# Mutations in a nanobody against a THUMP domain

The target is the THUMP domain of a probable tRNA sulfurtransferase from Macrococcus caseolyticus.

Target sequence: EEIMKRISKVFGVHSVSPVVKVEKNIDQIKSSAVKLARDIDAPGVTFKVDAKRSDKGFPYDTFALQQELGGEILSNIEHLTVDVKNPDYKLLVEIRSDAAYLYSRV

Starting nanobody, numbered sequentially along the chain: QVQLVESGGGLVQAGGSLRLSCAASGFSAKIYKTAWYRQAPGKQRELVAAISINGYTFYADFVKGRFTISRGNAKNTVYLQMNSLSVEDTAVYYCATNTLDLRTGWGRYWGQGTQVTVSS

Backbone model:
């Protein structure tokens, strides 16, 4: 937990969760996204997925990542709904050369 | 354009039942989650039940097994079967959806609501 916070300057200073590092595999990214979503799930809470790719060779572009992760969360998480204009939380995925990184922020 | 129409509300005696329907029309978008909310006078709107595209269902704690959310087979209709109603269930009931249009992205739509009144 504390070690993950010390690397947060690479991913942003406003994280509300530890940064999760997973292999660049869509199934593992989806699984990680759902786990993060469970931590913010509550009645009336809204979210959106934002994606960044510094590895342009990854087979899912930012729109596809947002679709896949948003759909997975909506399908498996009890209360969360999507609001792209004024979400309560942003769930971020960054695809880099070494791995995929996920975190949430306000 | 997507339109959601609730129906099935009305006046019912305590202990009775109602079946609400949420009919969606005009979609070219995929519906990922449909939910029922309610809002009683002077209170905040609250989640009652939801059903996902995969068929998973979620219920608020106050439902206590009394309500069942379901989806028609090949239909764009979601139902809320409400049993063992009490005066505390009196509210306007709304359905809402999250949808994905591949050209415009994520959207959320609300119906206009249907009144449920439970008398003692």

Every structure and every effect on binding described here comes from computation, not experiment.

1. Could K33L, in the binder's CDR1, weaken the interaction with the target? Prediction: Yes, it likely weakens it greatly. K33 lies against target L74 and hydrogen-bonds to the target backbone at L74, I77 and L80. Leucine's side chain cannot donate those bonds, which may explain why the variant has no reliable modelled placement. The starting design remains the parent sequence, meaning the best so far.

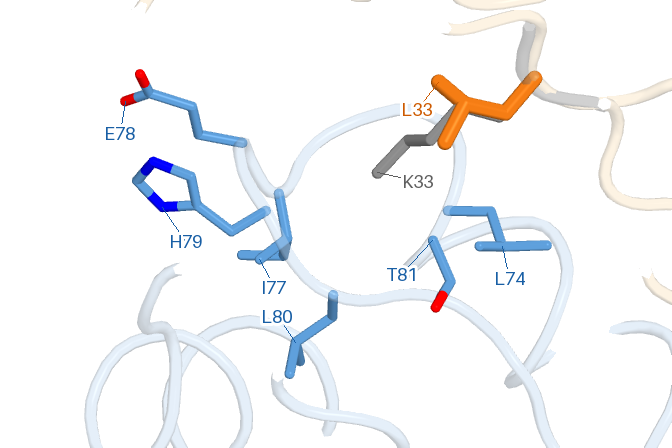
K33L overlaid on the parent's pose, with the old side chain gray, the new one orange, and target L74 and I77 through T81 blue. Only one of the repeated predictions is pictured each time, with dashes for its possible hydrogen bonds; a bond that most other predictions lack is treated as absent in the text.

2. Is the CDR2 variant S52F worth synthesizing for tighter binding? Prediction: No, it probably binds worse. S52 touches target S75 and hydrogen-bonds to its backbone. The variant cannot be placed with confidence, but phenylalanine lacks the hydroxyl and may be too bulky here. S52 stays.

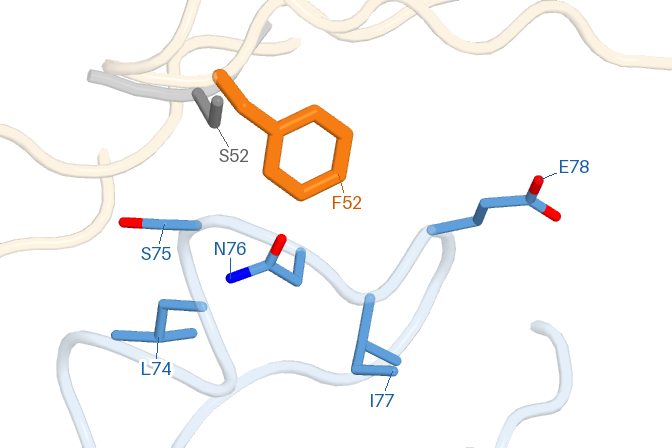
S52F with target residues L74 through E78.

3. Imagine a binder that differs from the parent sequence only by Y32D, F58R and N98V. How would its affinity compare? Prediction: It should be much lower. Binder Y32 covers target G71 and L74, binder F58 covers target I77 and E78, and binder N98 hydrogen-bonds to the target's V82 backbone. Losing two rings and an amide could disturb all three patches, though the new pose is uncertain and no mutation is isolated. None is kept.

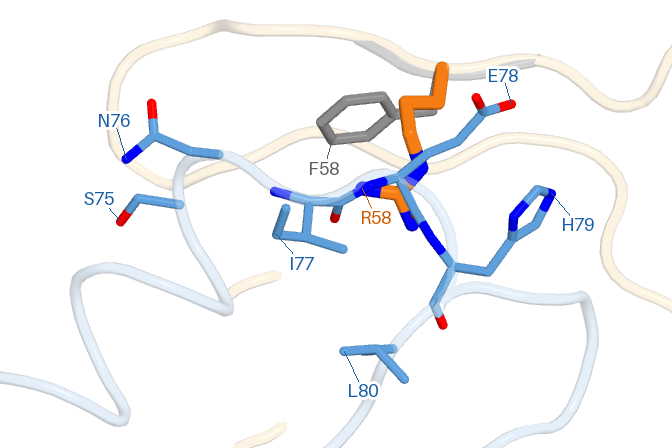
F58R overlaid on the parent's pose, with target S75 through L80.

4. Should Y32L with N54D and L100T be considered a gain-of-binding variant? Prediction: No, a large loss is expected. Besides removing the Y32 ring, it puts a charge on binder position 54, which grazes target S75, and shortens binder L100, which rests on target Q67. No dependable pose emerges to apportion the loss, and the parent stands.

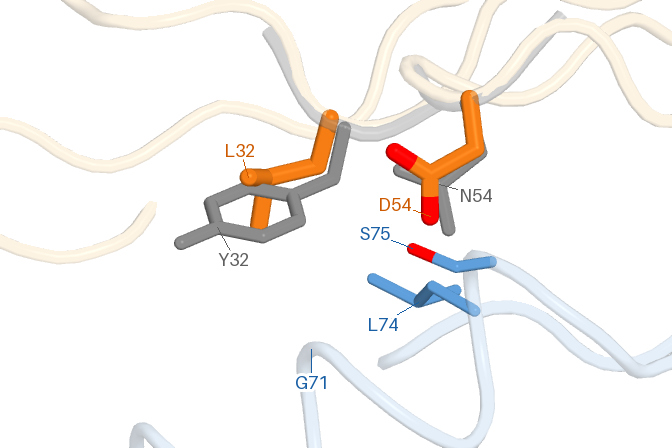
Y32L and N54D overlaid on the parent's pose, with target G71, L74 and S75.

5. True or false: Y32N binds less tightly than the parent sequence. Prediction: True, its computed binding is weaker. The variant's placement is uncertain, but target G71 has no side chain and leaves a flat spot on the helix, which a broad ring plausibly covers better than a small amide. Y32 stays.

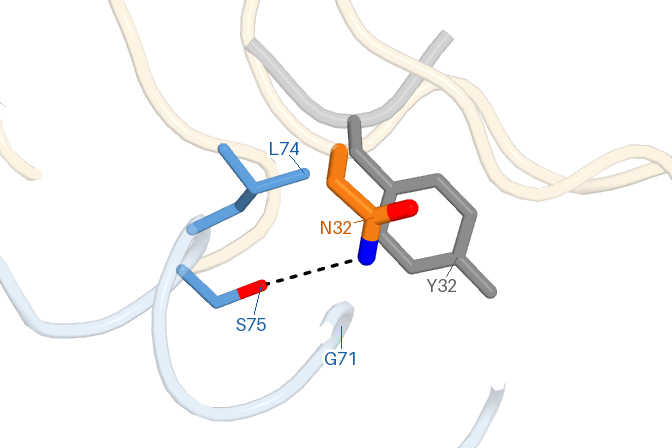
Y32N with target G71, L74 and S75.

6. Does Y56R, in CDR2, make the binder bind better? Prediction: Yes, predicted binding rises sharply. Y56 only brushes target S75 and N76, while R56 sits near target R38, a like charge, so the local contacts do not explain the gain. Elsewhere, binder L100 and L102 reach target G70 and F63 respectively, while binder K33 and W106 lose some packing. This variant becomes the parent sequence.

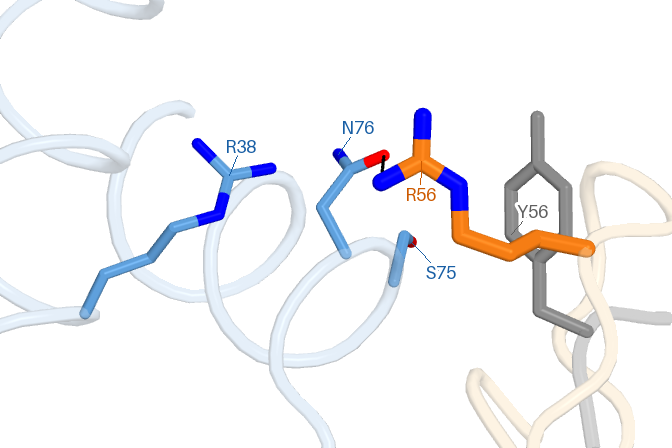
Y56R with target R38, S75 and N76.

7. Could R56G, L100I and L102P together weaken the interaction? Prediction: Yes, a large weakening is expected. G56 makes no stable contact. In CDR3, I100 keeps target Q67 but loses G70 and V82, and P102 keeps target F63 but loses Q67. Thinner packing or altered loop shapes could be responsible, but the mutations cannot be separated. All are dropped.

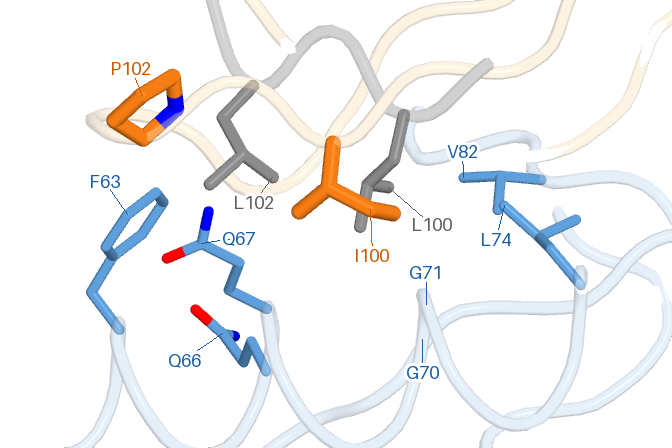
L100I and L102P with target residues including F63, Q67, G70 and V82.

8. Is the CDR3 variant with N98D, L102G and R108H worth synthesizing for tighter binding? Prediction: Yes, it is expected to bind better. In the parent, N98 touches only target L74; D98 adds target T81 and restores the bond to the V82 backbone. H108 keeps the contact with target T81, while G102 gives up packing against target F63 and Q67. Binder W106 gains a bond to the target's Q66 backbone. The credit belongs to the set, and all three are carried forward.

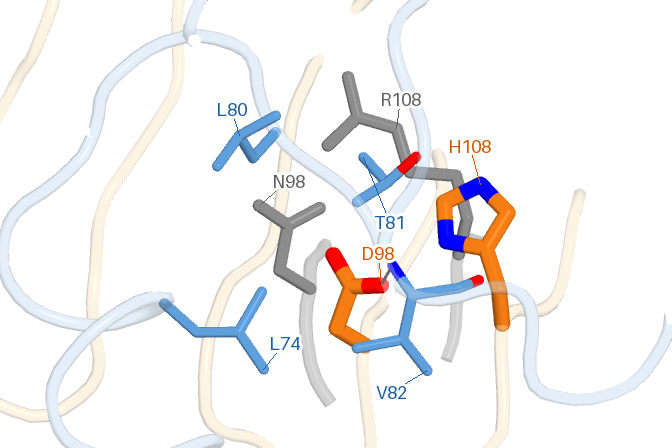
N98D and R108H with target L74, L80, T81 and V82.

9. Suppose Y32N is the only change to this new parent. How would affinity compare? Prediction: The modelled affinity is lower. Y32 spans target G71 and L74, whereas N32 reaches only L74. This supports the inference that the ring's coverage of the helix matters, and Y32 again stays.

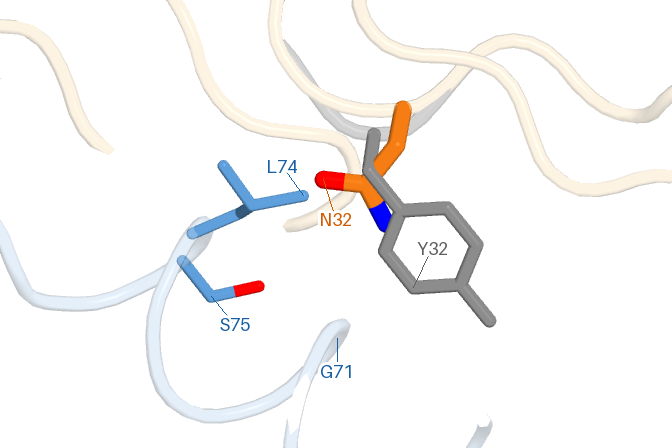
Y32N beside target G71, L74 and S75.

10. Should L100W be considered a gain-of-binding variant? Prediction: Yes, it is predicted to gain binding. L100 touches only target Q67, but W100 spreads over target F63, Q66 and Q67 and hydrogen-bonds to Q67. Binder Y32 also gains a bond to that glutamine. An indole, with its wide face and NH donor, seems suited to this partly aromatic, partly polar patch. L100W joins the parent sequence.

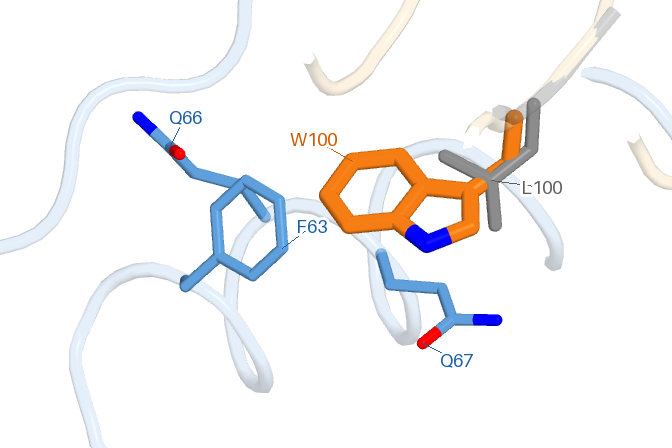
L100W with target F63, Q66 and Q67.

11. True or false: the CDR3 variant R103S binds less tightly than the parent sequence. Prediction: False; computed binding is roughly equal. Both arginine and serine merely skim target F63, so neither length nor charge appears to contribute much here. The parent keeps R103.

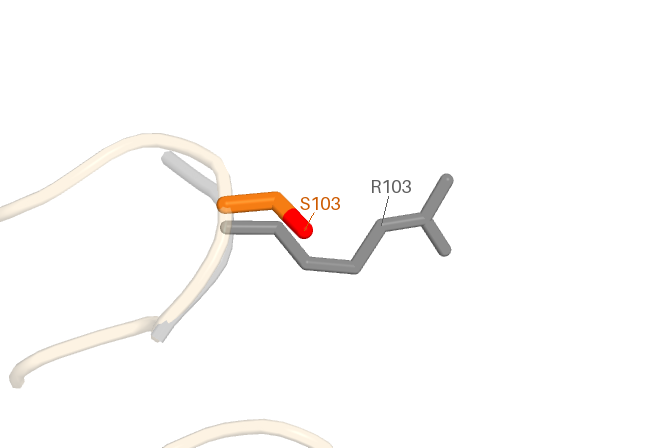
R103S, with no target residue near enough to be drawn.

12. Does combining F58H, Y59H and D98R improve binding? Prediction: No, predicted binding falls steeply. H58 hydrogen-bonds to target E78 but leaves target N76 and I77, and H59 loses a marginal contact with target E78. R98 still touches target L74 and T81, without the V82 backbone bond. The lost packing and lost bond are both plausible causes. The parent is unchanged.

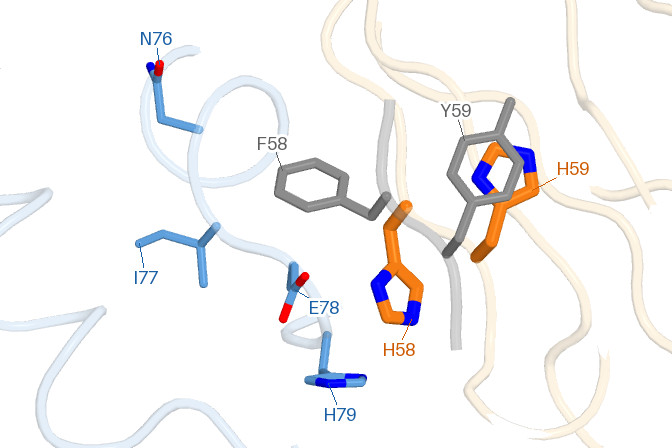
F58H and Y59H with target N76 through H79.

13. Could G102K weaken the interaction with the target? Prediction: Unlikely; it should stay similar. Like glycine, lysine makes only glancing contact with target F63, suggesting that its added length and charge find no partner. G102 is retained.

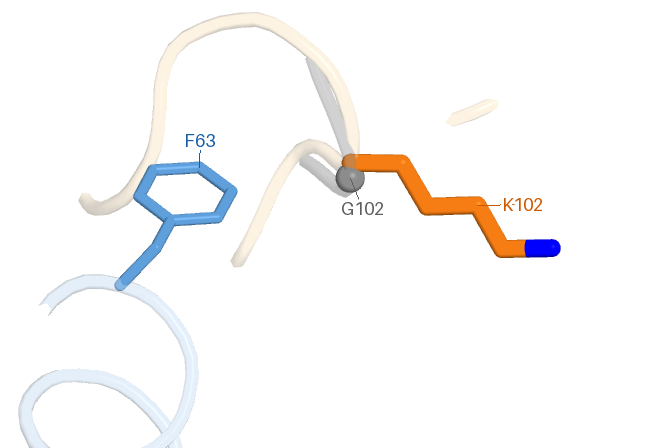
G102K with target F63.

14. Is R56T worth synthesizing for tighter binding? Prediction: Probably not; modelled binding looks unchanged. T56 removes the like charge near target R38 and just grazes target S75, while binder K33 loses its bond to target L80. Arginine therefore seems dispensable, and the earlier gain may have owed more to removing tyrosine. The parent keeps R56.

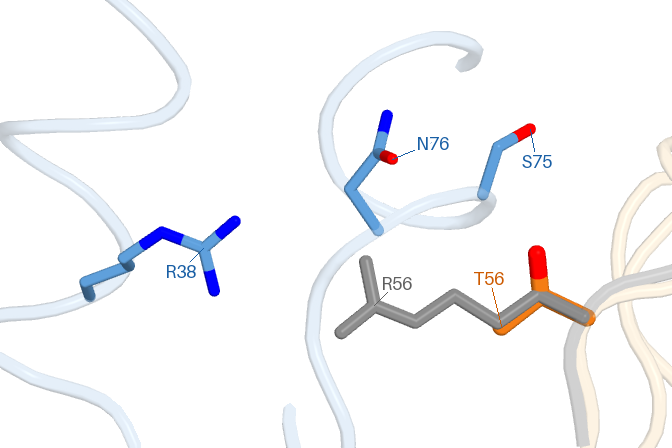
R56T with target R38, S75 and N76.

15. Imagine the parent sequence with D98Y, W100N and T104L. How would its affinity compare? Prediction: It is expected to be far lower. Y98 keeps target T81 but loses target L74 and the V82 bond. N100 still hydrogen-bonds to target Q67 but no longer covers F63 or Q66, and L104 loses a faint contact with target F63. Reduced contact at both 98 and 100 may account for the drop. None is adopted.

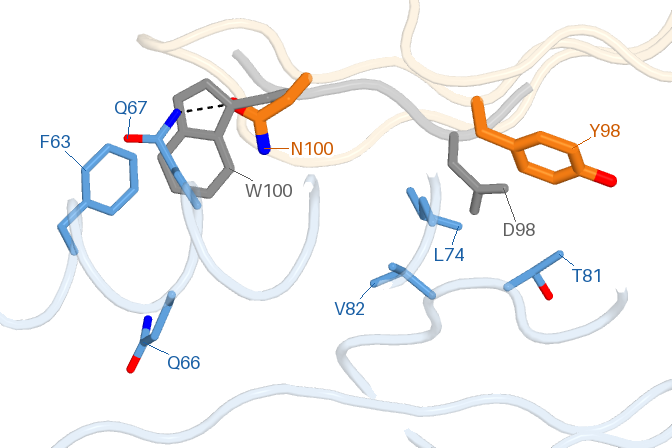
W100N and D98Y with target F63, Q66, Q67, L74, T81 and V82.

16. Should G105W count as a gain-of-binding variant? Prediction: No, it is predicted to lose binding. G105 lightly touches target F63, while W105 finds no consistent contact, although binder T104 now rests on that phenylalanine. The contacts do not explain the loss; glycine may permit a CDR3 shape that tryptophan disfavors. G105 stays.

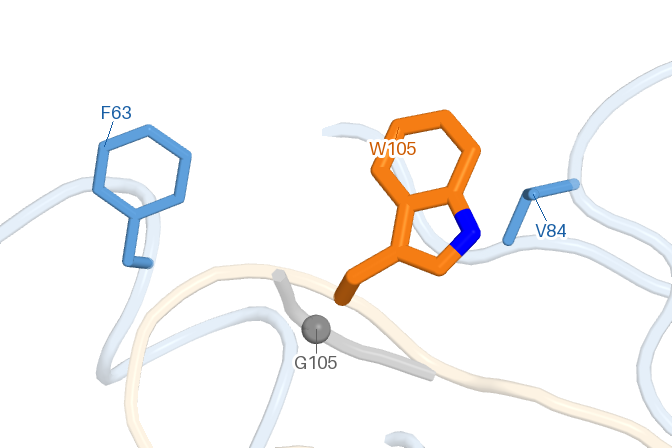
G105W with target F63 and V84.

The best design overall is variant 10, which carries Y56R, N98D, L100W, L102G and R108H. Its interface is modelled with confidence, and its predicted binding is far better than the starting design's.

Final sequence: QVQLVESGGGLVQAGGSLRLSCAASGFSAKIYKTAWYRQAPGKQRELVAAISINGRTFYADFVKGRFTISRGNAKNTVYLQMNSLSVEDTAVYYCATDTWDGRTGWGHYWGQGTQVTVSS

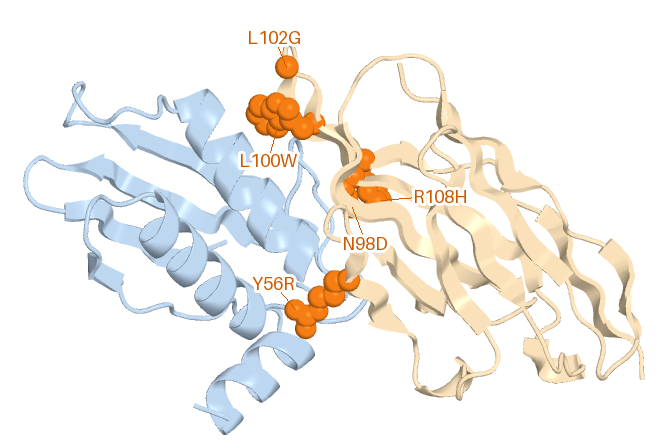
The final complex, with the target pale blue, the binder pale orange and side chains that differ from the start as orange spheres.

Along the target's helix from F63 to N76, the predictions favor broad aromatic side chains on the binder: tyrosine at 32 and tryptophan at 100. Binder W106 also makes extensive contact there, though it is never varied.

At the helix end and the following loop, they favor side chains that hydrogen-bond to the target's backbone: binder K33, a small S52, and D98, whose benefit is seen only alongside other mutations. Binder L47, F58 and H108 supply the surrounding packing.

Binder position 56 does about equally well with arginine or threonine, and positions 102 and 103 tolerate lysine and serine respectively. The predictions argue against tyrosine at 56, leucine at 33, a small amide at 32, and bulky rings at 52 or 105. Valine, arginine and tyrosine at 98 also warrant caution, although each appears only in a combined variant.